Side-chain changes in a minibinder against Protein yippee-like

The target is Protein yippee-like, from Protostomia.

Target sequence: MGRTFLTHMGGIRIYSCANCETPLTNRAELISTRFTGATGRAFLFDKVVNIGFSEVQDRVMLTGRHMVRDVSCKNCGAKLGWIYEFANEESQRYKEGKVILERALVTESEGFEENPPPPPKPTPFPNMPQHIQ

Starting binder sequence: GGSPVLEKFAPYTPAEFREILETSAQYYTREYDALALAYLLEHGTEEQKRLIKEVLPKRVKEIYDRLKNDPEFQERYRAFAARR

Modelled complex:
């Protein structure tokens, strides 16, 4: 297979992997800062790029049964957070498909804007994924 | 019991409930988790209450402070508890 493809979202406030500085997401994608992970404060994002996923893990939380995967940096493999794949309780389903990045595992910086400003949230379902490659 | 929250946790042994609490410390939401813990601190078994205070003491303090001093949280808790 070819080399790993890295995507660049653009934006002014960039969140990047703390280990290798690979860009992951931006402030416009931030949904909530009201989460806590193993390293402390954690942020929920709508869209994050340049990440890989572990096998699914079935976990029982106070908020009910969930399926999650660990999220890692696609470039360097460093752990970054997790993704919610499934939430059994209706009140928790807003998290499905959304990615948590732990604050301690990413860096926030002023971006070098090499792309146009992103569209307003919520973005349309991405037009790019299927066959653009 | 007729409470969905109490029924949700009724099948778990104390050891299993402790594990759920420890897992939720890592995957904590300040809204739903706080409401569920507040409910269990009021209506749970004595063993559940003890385990919550042991495993999550900072969350317990925060919850009691919010129940006393945060009208928005108070209103949400009242609605949450009324649903059963």
């Amino acid at each position: 297979m070819g080399r790993t493809f890295l995507t660049h979202m653009g934006g002014i406030r960039i969140y990047s992997c703390a280990n290798c500085e690979t860009p992951l997401t931006n402030r416009a994608e931030l949904i909530s800062t009201r989460f806590t992970g193993a390293t402390g404060r954690a942020f929920l994002f709508d869209k994050v790029v340049n990440i890989g996923f572990s096998e699914v893990q079935d976990r029982v939380m106070l908020t009910g049964r969930h399926m999650v995967r660990d999220v890692s940096c696609k470039n360097c493999g460093a752990k970054l957070g997790w993704i919610y794949e499934f939430a059994n309780e209706e009140s928790q389903r807003y998290k499905e498909g959304k990615v948590i990045l732990e604050r301690a595992l990413v860096t926030e910086s002023e971006g070098f804007e090499e792309n146009p400003p992103p569209p307003p949230k919520p973005t349309p379902f991405p037009n790019m994924p299927q066959h653009i490659q | 019991g007729g409470s969905p929250v109490l029924e949700k946790f009724a099948p778990y042994t104390p050891a299993e409930f402790r594990e759920i609490l420890e897992t939720s410390a890592q995957y904590y939401t300040r809204e739903y988790d706080a409401l569920a813990l507040a409910y269990l601190l009021e209506h749970g078994t004595e063993e559940q209450k003890r385990l919550i205070k042991e495993v999550l003491p900072k969350r317990v303090k925060e919850i009691y402070d919010r129940l006393k001093n945060d009208p928005e949280f108070q209103e949400r808790y009242r609605a949450f508890a009324a649903r059963r």

The structures and binding effects described here may be plausible, but all are computed predictions and none has been measured.

The first variant carries Y28F, in the binder's short strand, where Y28 makes a backbone hydrogen bond with target T36. When Y28F is modeled, the complex is destabilized, and the starting sequence remains the working design. The variant cannot be placed reliably on the target. Phenylalanine offers the same backbone groups as tyrosine, so this contact does not explain the loss.

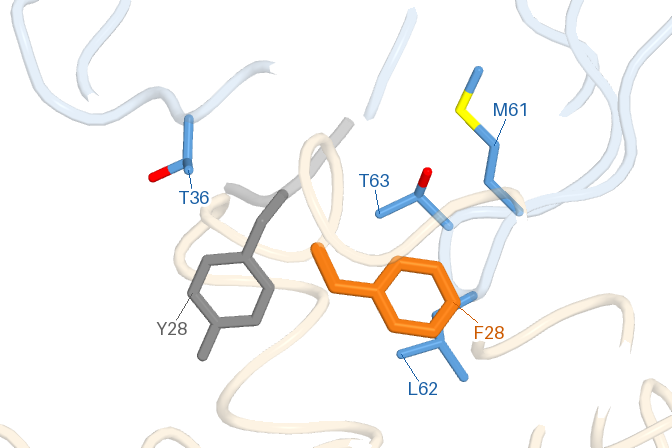
Y28F overlaid on the earlier pose near target T36, M61, L62 and T63, with the old side chain gray, the new one orange and target residues blue. The close-ups each come from a single predicted structure, whose polar contacts are dashed; the description keeps to bonds found in a majority of the models.

K8H changes a lysine in the binder's first helix that forms a salt bridge with target E89 and a hydrogen bond to the backbone of target L62. Relative to the working design, it makes the predicted interaction weaker. No dependable binding arrangement emerges. Histidine is shorter and mostly uncharged, so it probably cannot maintain both links.

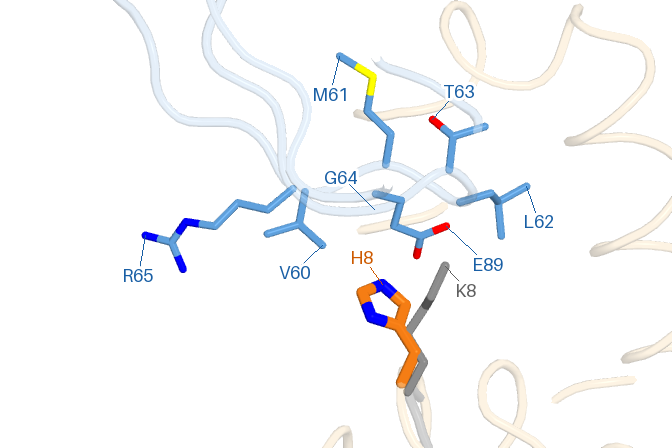
K8H overlaid on the earlier pose, with target E89 and the stretch from V60 to R65.

Binder A36, in the third helix, has no consistent contact with the target. The mutation A36I greatly strengthens predicted binding and gives a new working design. The binder shifts position, and I36 rests against L62 and T63 in a target loop. The larger hydrophobic side chain likely fills space that alanine leaves open, outweighing a new close approach between binder R30 and the similarly charged target R34.

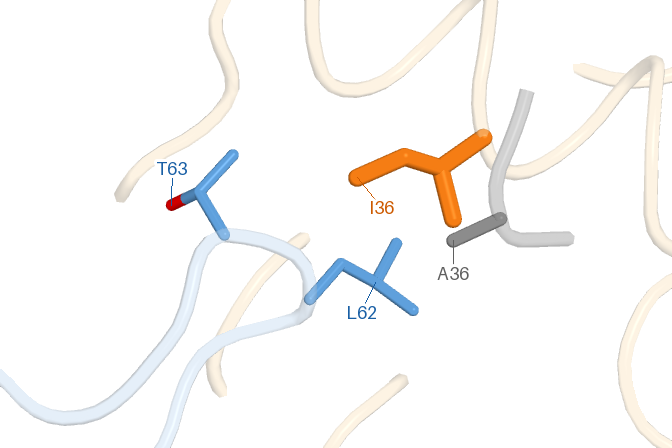
A36I beside target L62 and T63.

Y27V alters a residue in the binder's strand that lies against target R59, M61, V68 and W82. When it is modeled, the complex is strongly destabilized. Valine reaches only M61 and W82, and binder E31 loses its salt bridge with target R34. This broad patch seems to need more surface than a small branched side chain supplies.

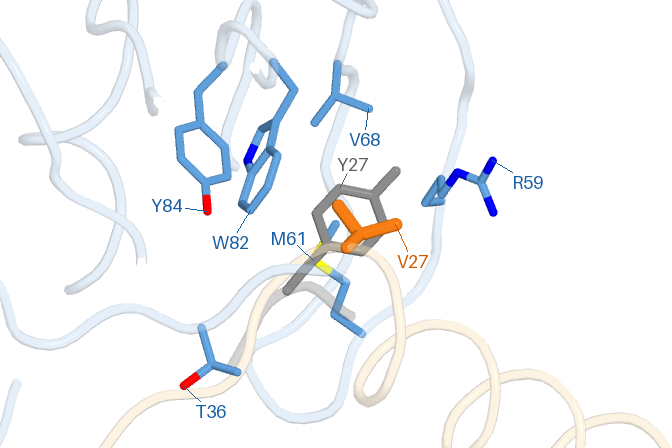
Y27V among target R59, M61, V68 and W82.

A25K/Y32E changes binder A25, which grazes target T36 from the second helix, and Y32, which leans on target S91 and Q92 from the third. Compared with the working design, the pair makes the predicted interaction stronger, and both mutations are carried forward.

E32 hydrogen bonds to target Q92 and Y94 and sits against the latter, while K25 only brushes target T36 and G37. Elsewhere, binder Q26 gains contact with target G37 and W82, and binder R59 with target T36, although target L62 loses its contact with binder L21 and its hydrogen bond from binder S24. Glutamate's new hydrogen bonds may contribute, but neither mutation is tested alone.

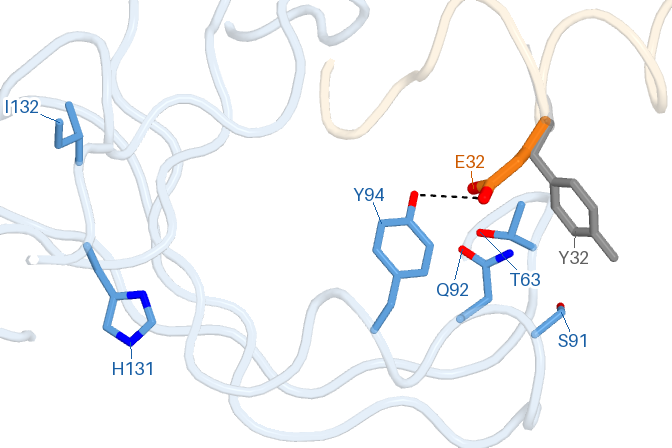
Y32E with target T63, S91, Q92 and Y94.

Binder Q26 now touches target G37 and W82, while binder Y28 both contacts target T36 and pairs with its backbone. Changing them together, as Q26K/Y28G, greatly weakens predicted binding. The model finds no convincing placement, so the contacts cannot show whether the lysine, the flexible glycine or their combination is responsible.

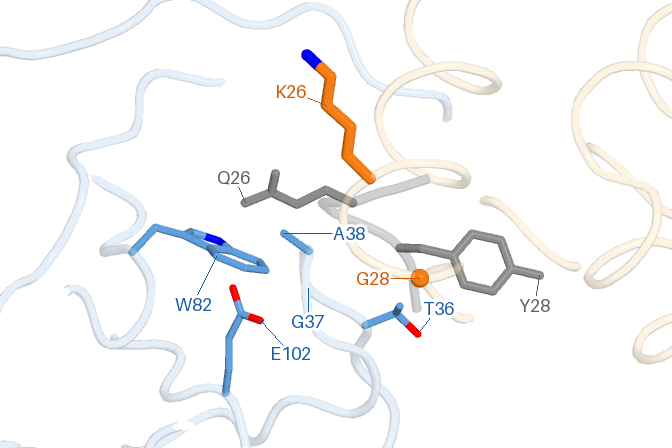
Q26K/Y28G overlaid on the earlier pose near target T36, G37, W82 and E102.

Q26H/D33Y replaces the same glutamine along with binder D33, a third-helix neighbor of target L62. When the pair is modeled, the complex is severely destabilized and its geometry becomes uncertain. A bulky tyrosine might crowd L62, though the histidine could matter just as much.

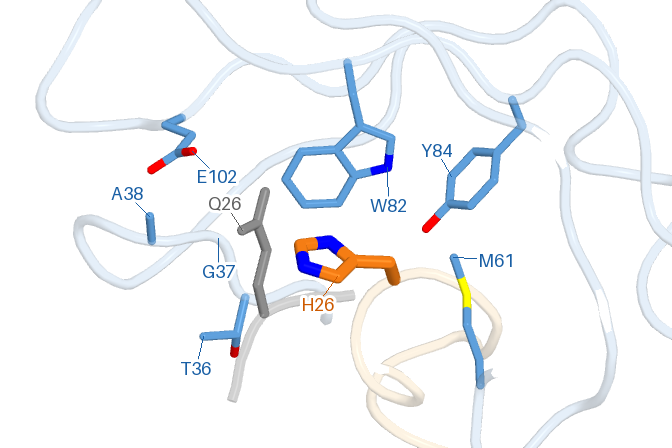
Q26H overlaid on the earlier pose near target G37, A38, W82 and E102.

I20E sits in the binder's second helix, where isoleucine covers target V60, M61 and L62. Relative to the working design, it makes the computed interaction far weaker, with no reliable bound structure. The likely reason is the cost of taking a charged group out of water and setting it against three nonpolar residues.

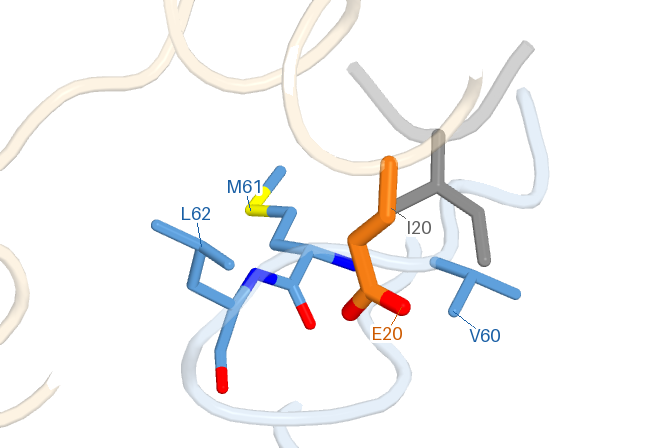
I20E beside target V60, M61 and L62.

Binder T23, in the second helix, meets target R59, and binder D33 meets target L62. The double mutation T23I/D33Q sharply weakens predicted binding and leaves the binder's position unresolved. This variant and Q26H/D33Y both replace D33 and fare badly, which hints that aspartate matters there, but each carries another change.

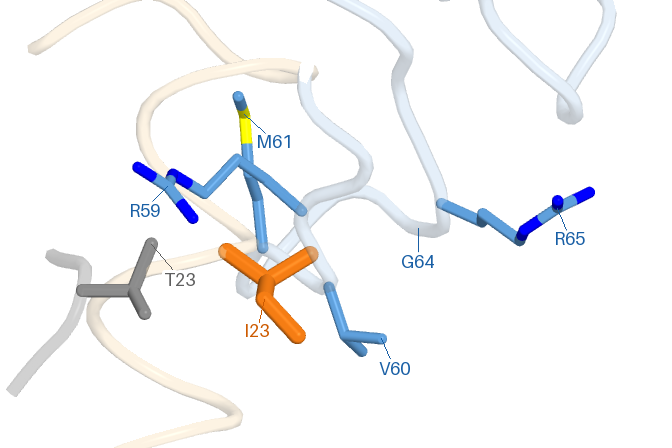
T23I overlaid on the earlier pose near target R59, V60 and M61.

K8D/R30E reverses two binder charges. K8 engages target E89 and the backbone of target L62, while R30, in the third helix, lies along the like-charged target R34 and shares a backbone hydrogen bond with it. When both reversals are modeled, the complex is heavily destabilized, and no trustworthy arrangement remains. E30 might be expected to suit R34, but D8 would trade a salt bridge for repulsion from E89. Their effects cannot be separated here.

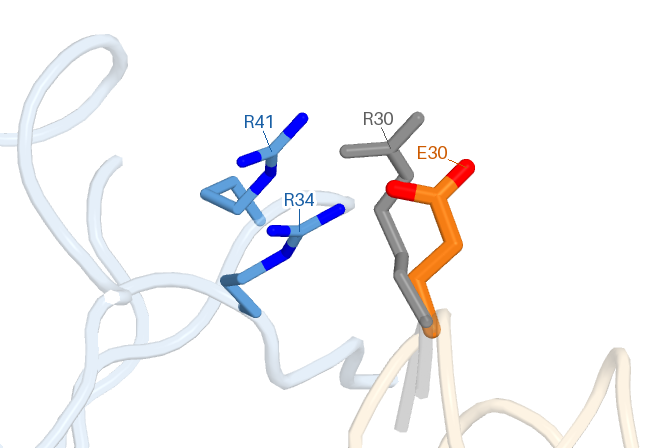
R30E with target R34 and R41.

R59M/D65E changes the binder's fifth helix, where R59 touches target T36 and D65 has no regular partner on the target. The pair makes the predicted interaction neither clearly stronger nor weaker than that of the working design, which stays as it is. Neither new residue holds a contact, suggesting that the one with T36 is dispensable.

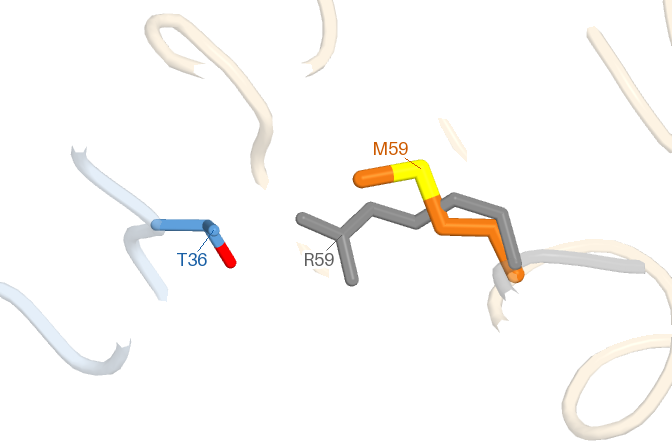
Binder R59M near target T36.

I20Y/Y27I swaps two binder side chains: the isoleucine over target V60, M61 and L62, and the tyrosine against target R59, M61, V68 and W82. The exchange greatly weakens predicted binding, and the model cannot settle on a position for the binder. Tyrosine may be too bulky at position 20, while isoleucine at 27 may cover too little of the target, as valine does. Either mismatch could account for the result.

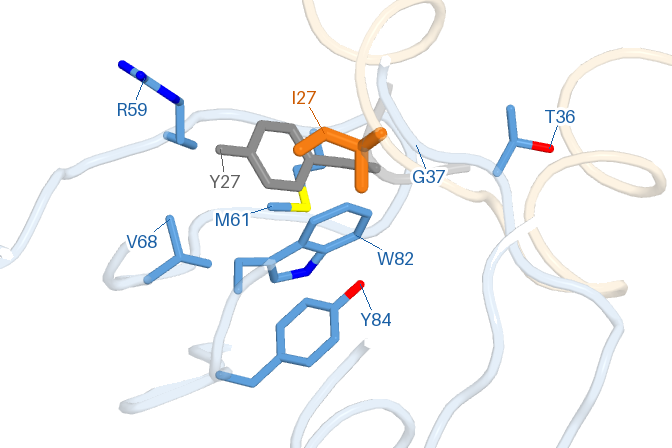
Y27I overlaid on the earlier pose among target R59, M61, V68 and W82.

K25R/R59G changes binder K25, which skims target T36 and G37, and binder R59, which touches target T36. When this variant is modeled, the complex is destabilized. R25 stays peripheral and G59 makes no lasting contact. Binder Q26 leaves target G37 and W82, while binder L21 and S24 regain their links to target L62. Since the variant with M59 is tolerated, glycine loosening the helix is a likelier explanation than the lost T36 contact, though R25 could also be responsible.

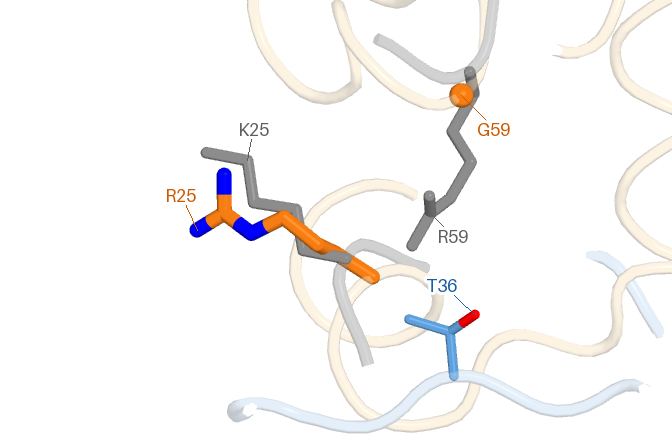
Binder K25R/R59G with target T36.

I20V trims one carbon from the binder side chain covering target V60, M61 and L62. Relative to the working design, it leaves the predicted interaction about as strong, and isoleucine is kept. Valine touches the same residues, so a branched aliphatic group of either size appears sufficient.

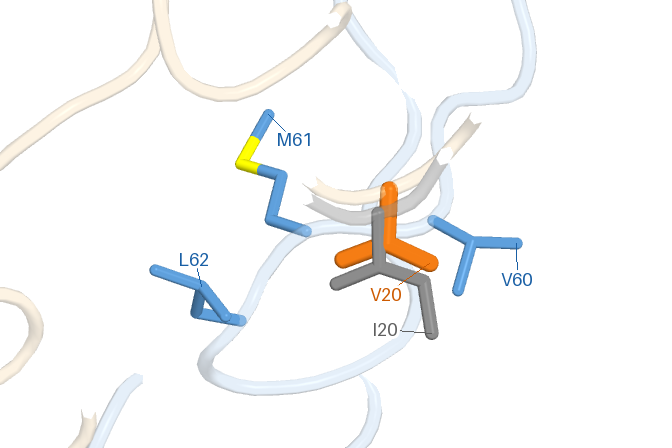
I20V against target V60, M61 and L62.

Q26E puts a negative charge at the end of the binder's second helix, where glutamine touches target G37 and W82. The mutation leaves predicted binding much as it is, and the working design keeps Q26. Glutamate rests on target G37 and A38 and comes close to target E102. Any repulsion between the two acids seems to be small, or offset by the new contact.

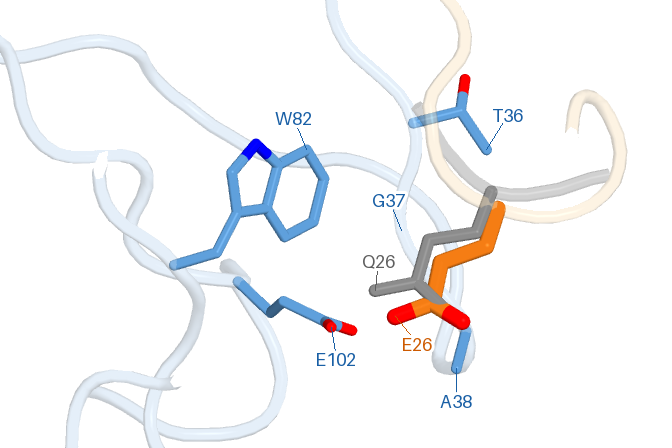
Q26E near target G37, A38, W82 and E102.

E19Q/Y28G neutralizes binder E19, a second-helix residue with no persistent target contact, and removes the side chain of binder Y28, which rests on target T36 and pairs with its backbone. When the two mutations are modeled, the complex is stabilized, and both enter the working design.

G28 keeps the backbone hydrogen bond with T36, and Q19 still has no regular partner. Binder Y27 gains a hydrogen bond to target D70 while leaving target R59, binder S24 recovers its bond to the backbone of target L62, and binder Q26 leaves target G37 and W82. Glycine may let the strand settle differently, but its effect cannot be separated from that of Q19. G28 is evidently acceptable in this setting, so the poor showing of Q26K/Y28G may reflect K26 or that particular combination. Why phenylalanine fares worse than tyrosine at position 28 remains unexplained.

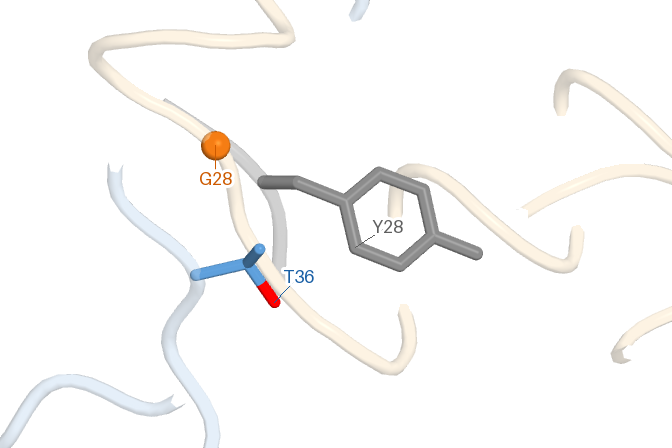
Y28G beside target T36.

This last variant is the best of the series. It carries E19Q/A25K/Y28G/Y32E/A36I, is predicted to bind far better than the starting design, and has a confidently modeled interface.

Final binder sequence: GGSPVLEKFAPYTPAEFRQILETSKQYGTREEDALILAYLLEHGTEEQKRLIKEVLPKRVKEIYDRLKNDPEFQERYRAFAARR

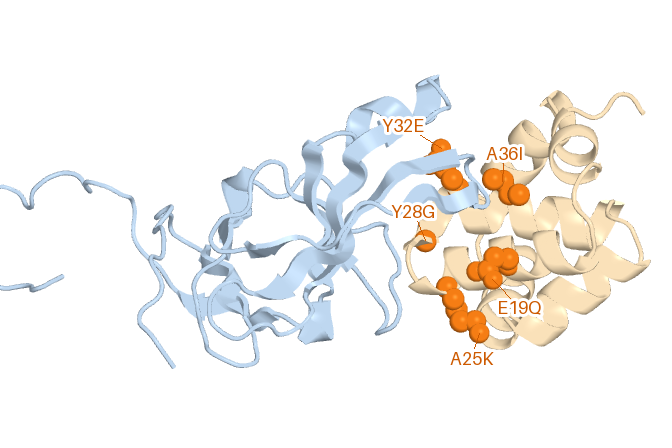
The whole final complex, with the target pale blue, the binder pale orange and the side chains that differ from the start as orange spheres.

The predictions favor a binder that surrounds target L62 with mostly nonpolar side chains, here F9, I20, I36 and L37, joined by S24 and D33. Isoleucine at binder position 36 gives the only gain traceable to a single mutation. Position 20 accepts isoleucine or valine but does poorly with glutamate. At position 27, tyrosine is favored over a small branched residue, probably because its ring spans target M61, V68 and W82, and its hydroxyl can also reach target D70.

Around that core, the favored design pairs its backbone at positions 28 and 30 with target T36 and R34, which needs no side chain at 28, at least alongside Q19. Binder K8 and E31 form salt bridges with target E89 and R34, respectively, and binder E32, introduced together with K25, hydrogen bonds to target Q92. Position 26 tolerates glutamine or glutamate. The predictions argue against giving up the lysine at 8, putting an acid at 20 or shrinking the tyrosine at 27. More tentatively, since these changes appear only in pairs, they also disfavor replacing D33, placing lysine or histidine at 26, and putting glycine into the binder's helix at 59.